User: The target is large ribosomal subunit protein bL17 from Wigglesworthia glossinidia brevipalpis.

Target: MRHRNTGRYLGRNSSHRDSMLKNMIISLIRYEIIHTTLQKAKELRKILEPLITISKINSISNRRNIYSKIRNNEIIHKLFNDIGPRFLKKNGGYLSILKSGYRKGDNAYMAYIKFTNTKKNI

Starting antibody Fv, numbered sequentially along each chain: VH: EVQLVQSGAEVKKPGASVKVSCKASGYNFEGYFMHWVRQAPGQGLEWIGGITVATGRPKYRQKFQGRVTMTADTSTSTVYMELSSLRSEDTAVYYCARSEPGREGSGGPLALDVWGQGTLVTVSS VL: DVQVTQSPSSLSASVGDRVTITCRSSQSLVSSNGNNALSWYLHKPGKAPQLLIYEASNRASGVPDRFSGSGSGTDFTLTISSLQPEDFATYYCMQSYDYDFTFGQGTKVEIK

A model of the two together, with the target as the first chain:
Amino acid sequence: MRHRNTGRYLGRNSSHRDSMLKNMIISLIRYEIIHTTLQKAKELRKILEPLITISKINSISNRRNIYSKIRNNEIIHKLFNDIGPRFLKKNGGYLSILKSGYRKGDNAYMAYIKFTNTKKNI
Amino acid sequence: EVQLVQSGAEVKKPGASVKVSCKASGYNFEGYFMHWVRQAPGQGLEWIGGITVATGRPKYRQKFQGRVTMTADTSTSTVYMELSSLRSEDTAVYYCARSEPGREGSGGPLALDVWGQGTLVTVSS
Amino acid sequence: DVQVTQSPSSLSASVGDRVTITCRSSQSLVSSNGNNALSWYLHKPGKAPQLLIYEASNRASGVPDRFSGSGSGTDFTLTISSLQPEDFATYYCMQSYDYDFTFGQGTKVEIK
Repeated sequence: MRHRNTGRYLGRNSSHRDSMLKNMIISLIRYEIIHTTLQKAKELRKILEPLITISKINSISNRRNIYSKIRNNEIIHKLFNDIGPRFLKKNGGYLSILKSGYRKGDNAYMAYIKFTNTKKNI
Repeated sequence: EVQLVQSGAEVKKPGASVKVSCKASGYNFEGYFMHWVRQAPGQGLEWIGGITVATGRPKYRQKFQGRVTMTADTSTSTVYMELSSLRSEDTAVYYCARSEPGREGSGGPLALDVWGQGTLVTVSS
Repeated sequence: DVQVTQSPSSLSASVGDRVTITCRSSQSLVSSNGNNALSWYLHKPGKAPQLLIYEASNRASGVPDRFSGSGSGTDFTLTISSLQPEDFATYYCMQSYDYDFTFGQGTKVEIK
């Protein structure tokens, strides 16, 4: 059961992975879909869905909380004024992952990650 | 055989609206962006805006904000662009064009790799 | 917003000539992923534009080897190594760095 890697690489990998994931979050929020490996899409969903839950309530403390993680005012604005309100009636399930097969060359399994459609067309 | 097929030519009077359709086939429609680009007589290409097909969320060039609406219907694999309050300078050929989403690390929409055949919209008094 | 400017606006050349078209951006087009957000298109009257080059230097599928793109940052070049009769067209660069795409003014290539 011991996958708790408390070794020397966790600190460095976590910082580099946080920077990469932060950039992916910015892109996903800005463009509403990205194409990446399946493994990275699953990681991104685990990180971003709690932020979407926080964004449902537009308070100073919630804005500061998200800003401490994503230092980007455009993204903060979209989260609180569009994405949060879009998902007010859902509890989780804000992001959908669509498998797109293996990438040529390195056989990485690829996926699209996007915001889940919420529209019940009138 | 990736294809984008647009609706036919339109003639409109100033002040009217036009709605152009773009039907996609041969690829995963929801995995791409769709864009609208126009060319007025004697002019270059001008991007109007785009839509994230999977979410129905558009982005418009500021000069068109308030006059343009882009929508996507995933059940028919069709994107629509409606331009209202038409003027003579809106006379142009209107193209739809798709783009792939960017890759991890902040890629936005990539190049416009497949284009529709174009739709001539003529605005005349 | 990001502007791109092409040079020259037109040129005349003979079949077999090497043709070079430049595109200059008002700011760097290097995205956070390290790729240049610049593409090149060919457009003939009565036809849809055709993608030639994406990410500054990658040839699109089905595009002949005589077309190549180069450059990075703010300065980009499209090269046609040996002009063919079917290459008579107007060529455009486009930036996609901002989600507010802008095209160059176009370069008309006339076959003499």

Reply: All structures and binding effects here are computed, so they are plausible estimates rather than measurements.

User: What does phenylalanine in place of heavy-chain Pro101 do?

Reply: It is predicted to weaken binding greatly. The ring keeps proline's contacts with target Ile33 and Tyr112 and trades Ile34 for His35. Elsewhere, heavy-chain Phe33 leaves target Ile33 and heavy-chain Thr55 loses its hydrogen bond to target Glu32, suggesting that the bulk dislodges neighboring loops.

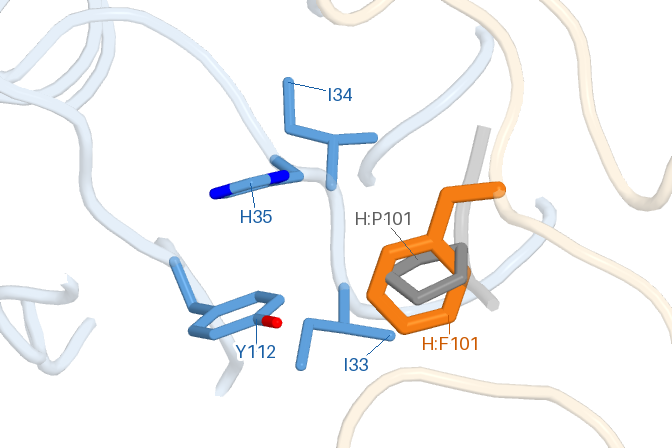
Phenylalanine (orange) in place of heavy-chain Pro101 (gray), with target Ile33, Ile34, His35 and Tyr112 (blue). Each close-up shows one of several predicted models, with close polar atoms joined by dashes; only those that persist from model to model count as bonds in the text.

User: And tyrosine in place of heavy-chain Arg103, with valine in place of heavy-chain Gly107?

Reply: Predicted binding hardly changes. Arginine only grazes target His35, whereas tyrosine lies against His35, Thr36 and Met110 and hydrogen-bonds to the target's own Arg103. Valine, like glycine, stays peripheral. Contacts lost elsewhere with target Tyr31, Ile33 and Thr36 may offset the gains.

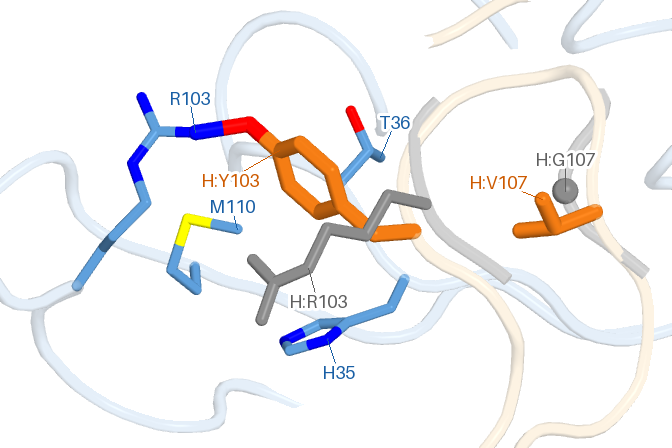
Tyrosine and valine in place of heavy-chain Arg103 and Gly107, with target His35, Thr36, Arg103 and Met110.

User: What about tyrosine in place of heavy-chain Arg57, plus serine in place of heavy-chain Gly105?

Reply: This mutant is predicted to boost binding and becomes the running best. Tyrosine keeps contact with target Glu32 and adds Lys78. It gives up a salt bridge to target Asp82 but removes a positive charge near Arg86, plausibly easing repulsion. The new serine and light-chain Ser32 both meet target Asn23. Neither substitution can be credited alone.

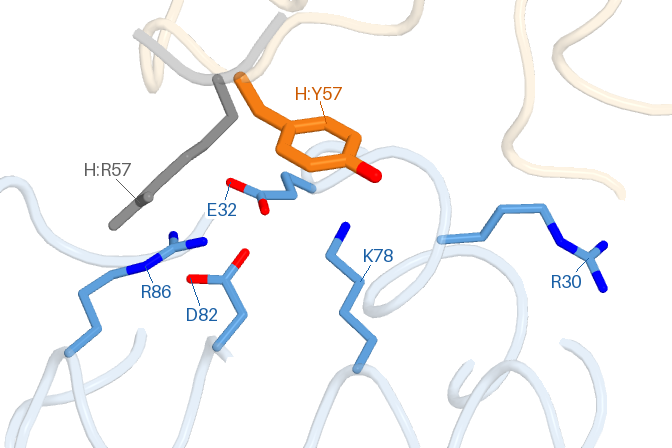
Tyrosine in place of heavy-chain Arg57, with target Glu32, Lys78, Asp82 and Arg86.

User: Phenylalanine in place of heavy-chain Arg103, with glycine in place of heavy-chain Ser105?

Reply: The pair is expected to reduce affinity. Phenylalanine removes a like charge near target Arg103 and covers His35, Thr36 and Met110. Glycine's backbone bonds to target Ser27, but both serine contacts with target Asn23 disappear, which may contribute.

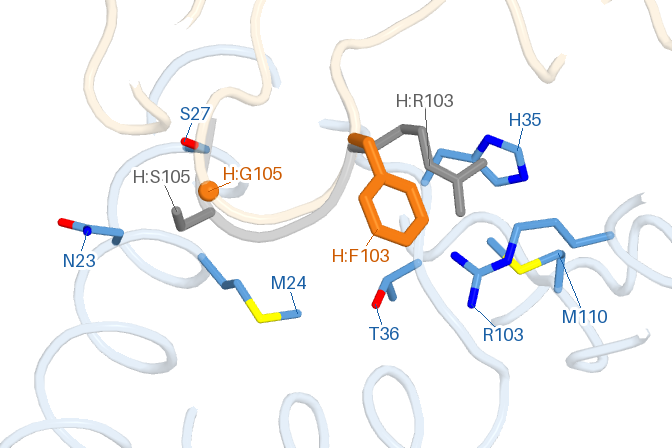
Phenylalanine and glycine in place of heavy-chain Arg103 and Ser105, with target Asn23, Ser27, His35 and Met110.

User: How about tyrosine in place of heavy-chain Ser105?

Reply: It underperforms in silico. Tyrosine exchanges target Asn23 for Met20 and Met24, while heavy-chain Glu104 gains a salt bridge to target Arg103 but stops packing against Lys40. The large ring seems to rearrange the loop unfavorably.

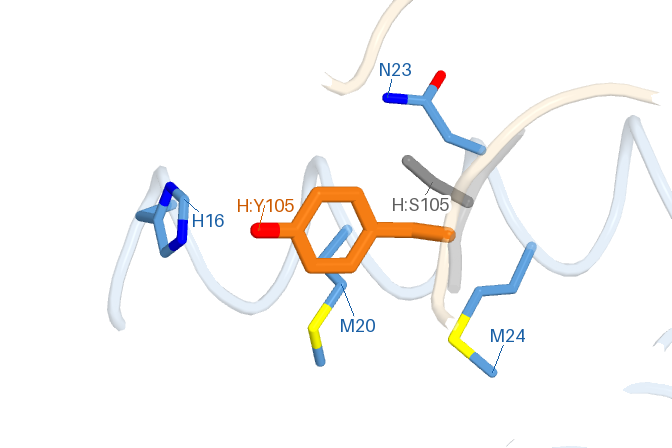
Tyrosine in place of heavy-chain Ser105, with target Met20, Asn23 and Met24.

User: Phenylalanine in place of heavy-chain Arg103, with glycine in place of light-chain Asp98?

Reply: Expected affinity stays about level. Phenylalanine again covers the target's His35 and Met110 patch, and glycine, like aspartate, only brushes target Tyr31. Light-chain Ser32 loses target Asn23, perhaps cancelling any benefit.

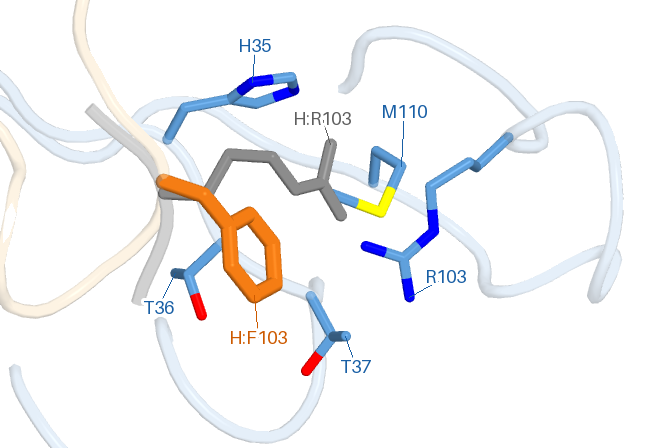
Phenylalanine in place of heavy-chain Arg103, with target His35, Thr36, Arg103 and Met110.

User: What does proline in place of heavy-chain Gly108 do?

Reply: It roughly ties the running best in silico. Proline rests on target Tyr31, which glycine scarcely reaches, but heavy-chain Ser105 loses target Asn23, possibly an even trade.

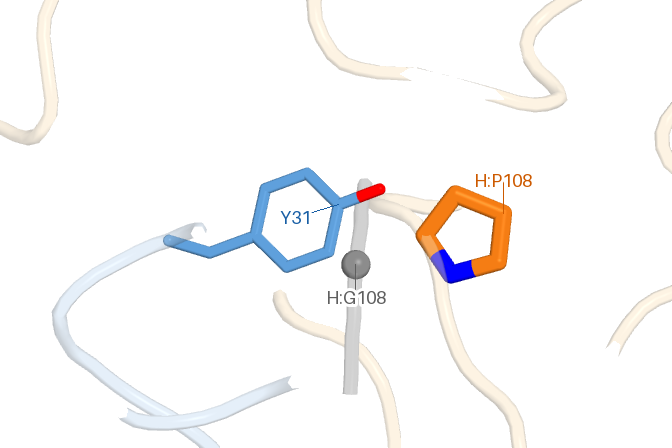
Proline in place of heavy-chain Gly108, with target Tyr31.

User: Tyrosine in place of heavy-chain Phe33, with histidine in place of heavy-chain Thr52?

Reply: Together they are predicted to diminish binding sharply. Tyrosine largely loses phenylalanine's packing against target Tyr31 and Ile33. Histidine touches target Ile33 and Tyr112 but lacks threonine's hydrogen bond to the Tyr31 backbone. The antibody shifts and heavy-chain Thr55 leaves target Glu32, so room here is probably limited.

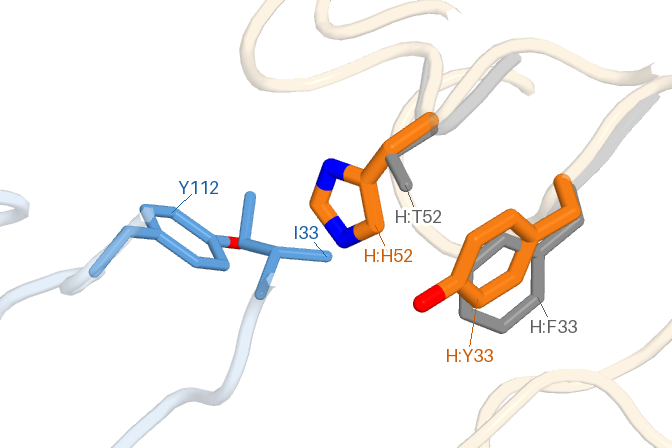
Tyrosine and histidine in place of heavy-chain Phe33 and Thr52, with target Ile33 and Tyr112 and the old binder overlaid on the new pose.

User: And leucine in place of heavy-chain Gly31?

Reply: It is predicted to strengthen binding and joins the running best. Glycine only skims target Ile33 and Tyr112, whereas leucine settles against Tyr112, probably burying hydrophobic surface on that ring.

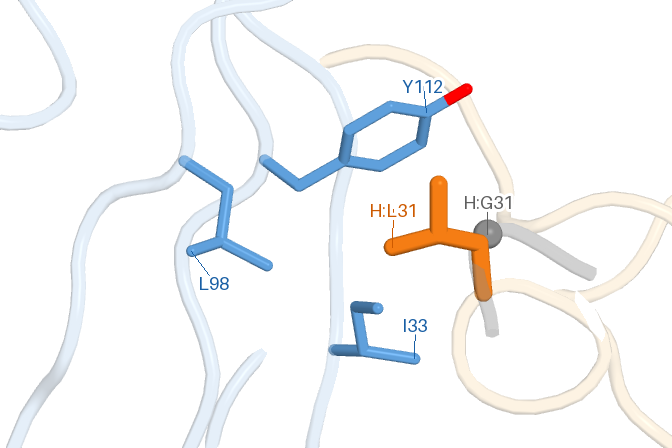
Leucine in place of heavy-chain Gly31, with target Ile33, Leu98 and Tyr112.

User: Tryptophan in place of both heavy-chain Leu31 and light-chain Tyr97?

Reply: Little change in binding is predicted. The heavy-chain tryptophan keeps target Tyr112 and adds Ser100, while the light-chain one loses a faint contact with target Tyr31. Leucine may already supply the useful packing.

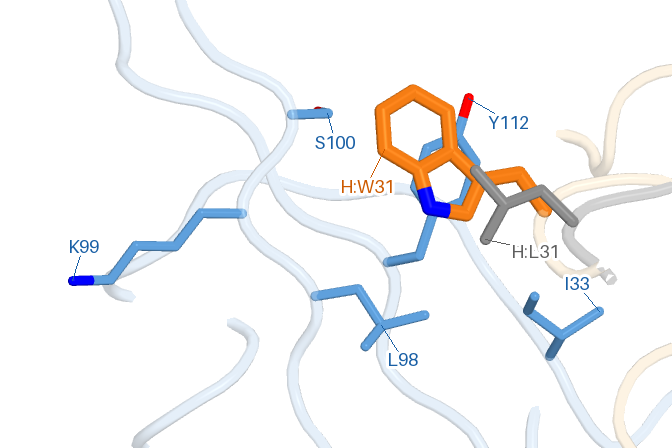
Tryptophan in place of heavy-chain Leu31, with target Ser100 and Tyr112.

User: What about glycine in place of both heavy-chain Ser105 and light-chain Asp98?

Reply: This mutant is expected to help slightly and becomes the running best. Heavy-chain position 105 gives up target Asn23, but light-chain Gly98 makes a backbone hydrogen bond to target Tyr31, which aspartate only grazes. Glycine's flexibility may allow that bond, though the two effects are not separated.

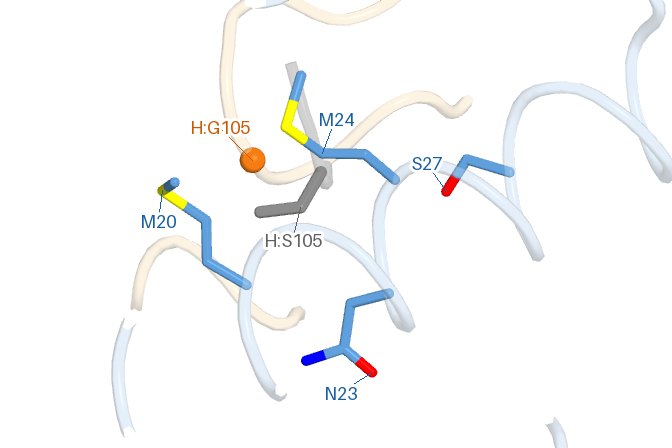
Glycine in place of heavy-chain Ser105, with target Asn23, Met24 and Ser27.

User: Tyrosine in place of heavy-chain Arg103, on its own?

Reply: Predicted affinity is essentially unchanged. Tyrosine firms up arginine's marginal contacts with target His35 and Met110, while heavy-chain Glu104 moves its packing from target Lys40 to Thr36. Extra aromatic contact here apparently adds little.

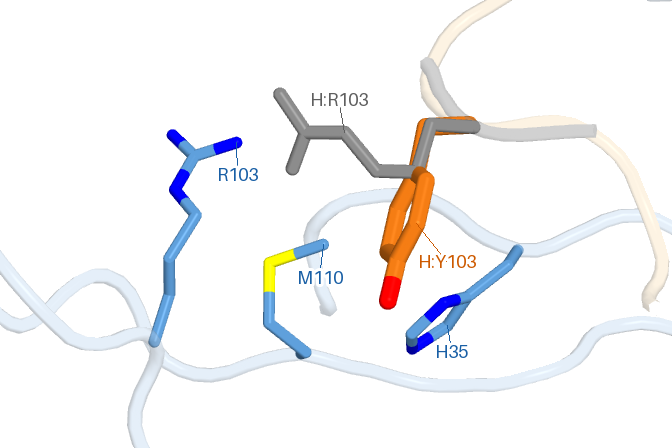
Tyrosine in place of heavy-chain Arg103, with target His35, Arg103 and Met110.

User: Valine in place of heavy-chain Thr55, with tryptophan in place of heavy-chain Tyr57?

Reply: These are expected to hurt badly. Valine leaves target Glu32 and Phe115 for Asn117, and has no hydroxyl to bond with Glu32. Tryptophan retains target Glu32 and Lys78 and adds a hydrogen bond to Asp82. That makes valine the likelier cause, though no mutant isolates it.

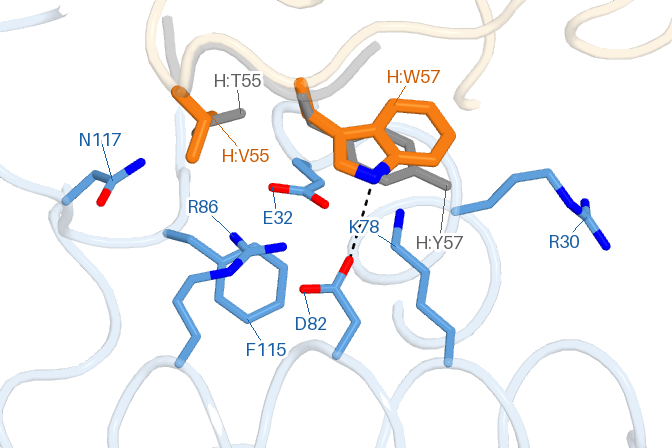
Valine and tryptophan in place of heavy-chain Thr55 and Tyr57, with target Glu32, Lys78, Asp82, Phe115 and Asn117.

User: Proline in place of heavy-chain Tyr57, with tryptophan in place of heavy-chain Pro101?

Reply: This mutant underperforms severely in silico. The original tyrosine contacts target Glu32 and Lys78, and the original proline target Tyr112. The mutant cannot be placed reliably, so no new contacts explain the result, although bulk at heavy-chain position 101 also fares poorly with phenylalanine.

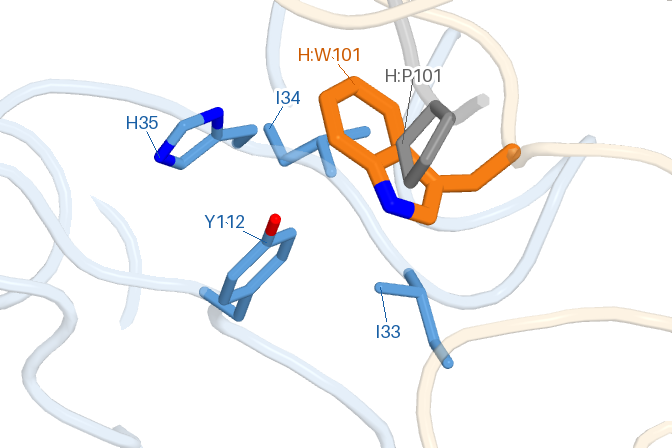
Tryptophan in place of heavy-chain Pro101, with target Ile33, Ile34, His35 and Tyr112.

User: Which design is best overall?

Reply: The one with leucine in place of heavy-chain Gly31, tyrosine in place of heavy-chain Arg57 and glycine in place of light-chain Asp98, with heavy-chain position 105 back to glycine. It far outperforms the start in silico, and its interface is confidently predicted.

Sequence: VH: EVQLVQSGAEVKKPGASVKVSCKASGYNFELYFMHWVRQAPGQGLEWIGGITVATGYPKYRQKFQGRVTMTADTSTSTVYMELSSLRSEDTAVYYCARSEPGREGSGGPLALDVWGQGTLVTVSS VL: DVQVTQSPSSLSASVGDRVTITCRSSQSLVSSNGNNALSWYLHKPGKAPQLLIYEASNRASGVPDRFSGSGSGTDFTLTISSLQPEDFATYYCMQSYGYDFTFGQGTKVEIK

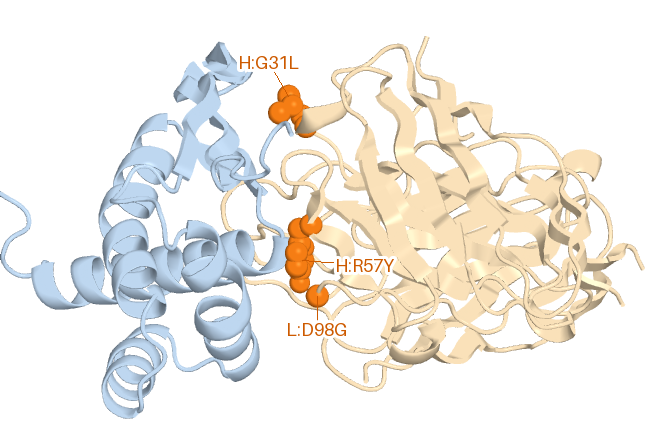
The final complex, with the target pale blue, the binder pale orange and side chains that differ from the start as orange spheres.

User: What does this target want from a binder?

Reply: The predictions favor hydrophobic cover for target Tyr31, Ile33 and Tyr112, supplied by heavy-chain Leu31, Phe33, Pro101 and Pro109 and light-chain Tyr99. They favor small hydroxyl side chains at heavy-chain positions 52 and 55, bonding to the target's Tyr31 backbone and Glu32, and probably a neutral aromatic at heavy-chain position 57. Heavy-chain Glu104 pairs with target Lys40, while backbone hydrogen bonds link heavy-chain Gly102 and Glu104 to target His35, and light-chain Gly98 to target Tyr31.

They disfavor large rings at heavy-chain positions 101 and 105, enlarging heavy-chain Phe33 and Thr52 together, and probably removing the heavy-chain Thr55 hydroxyl.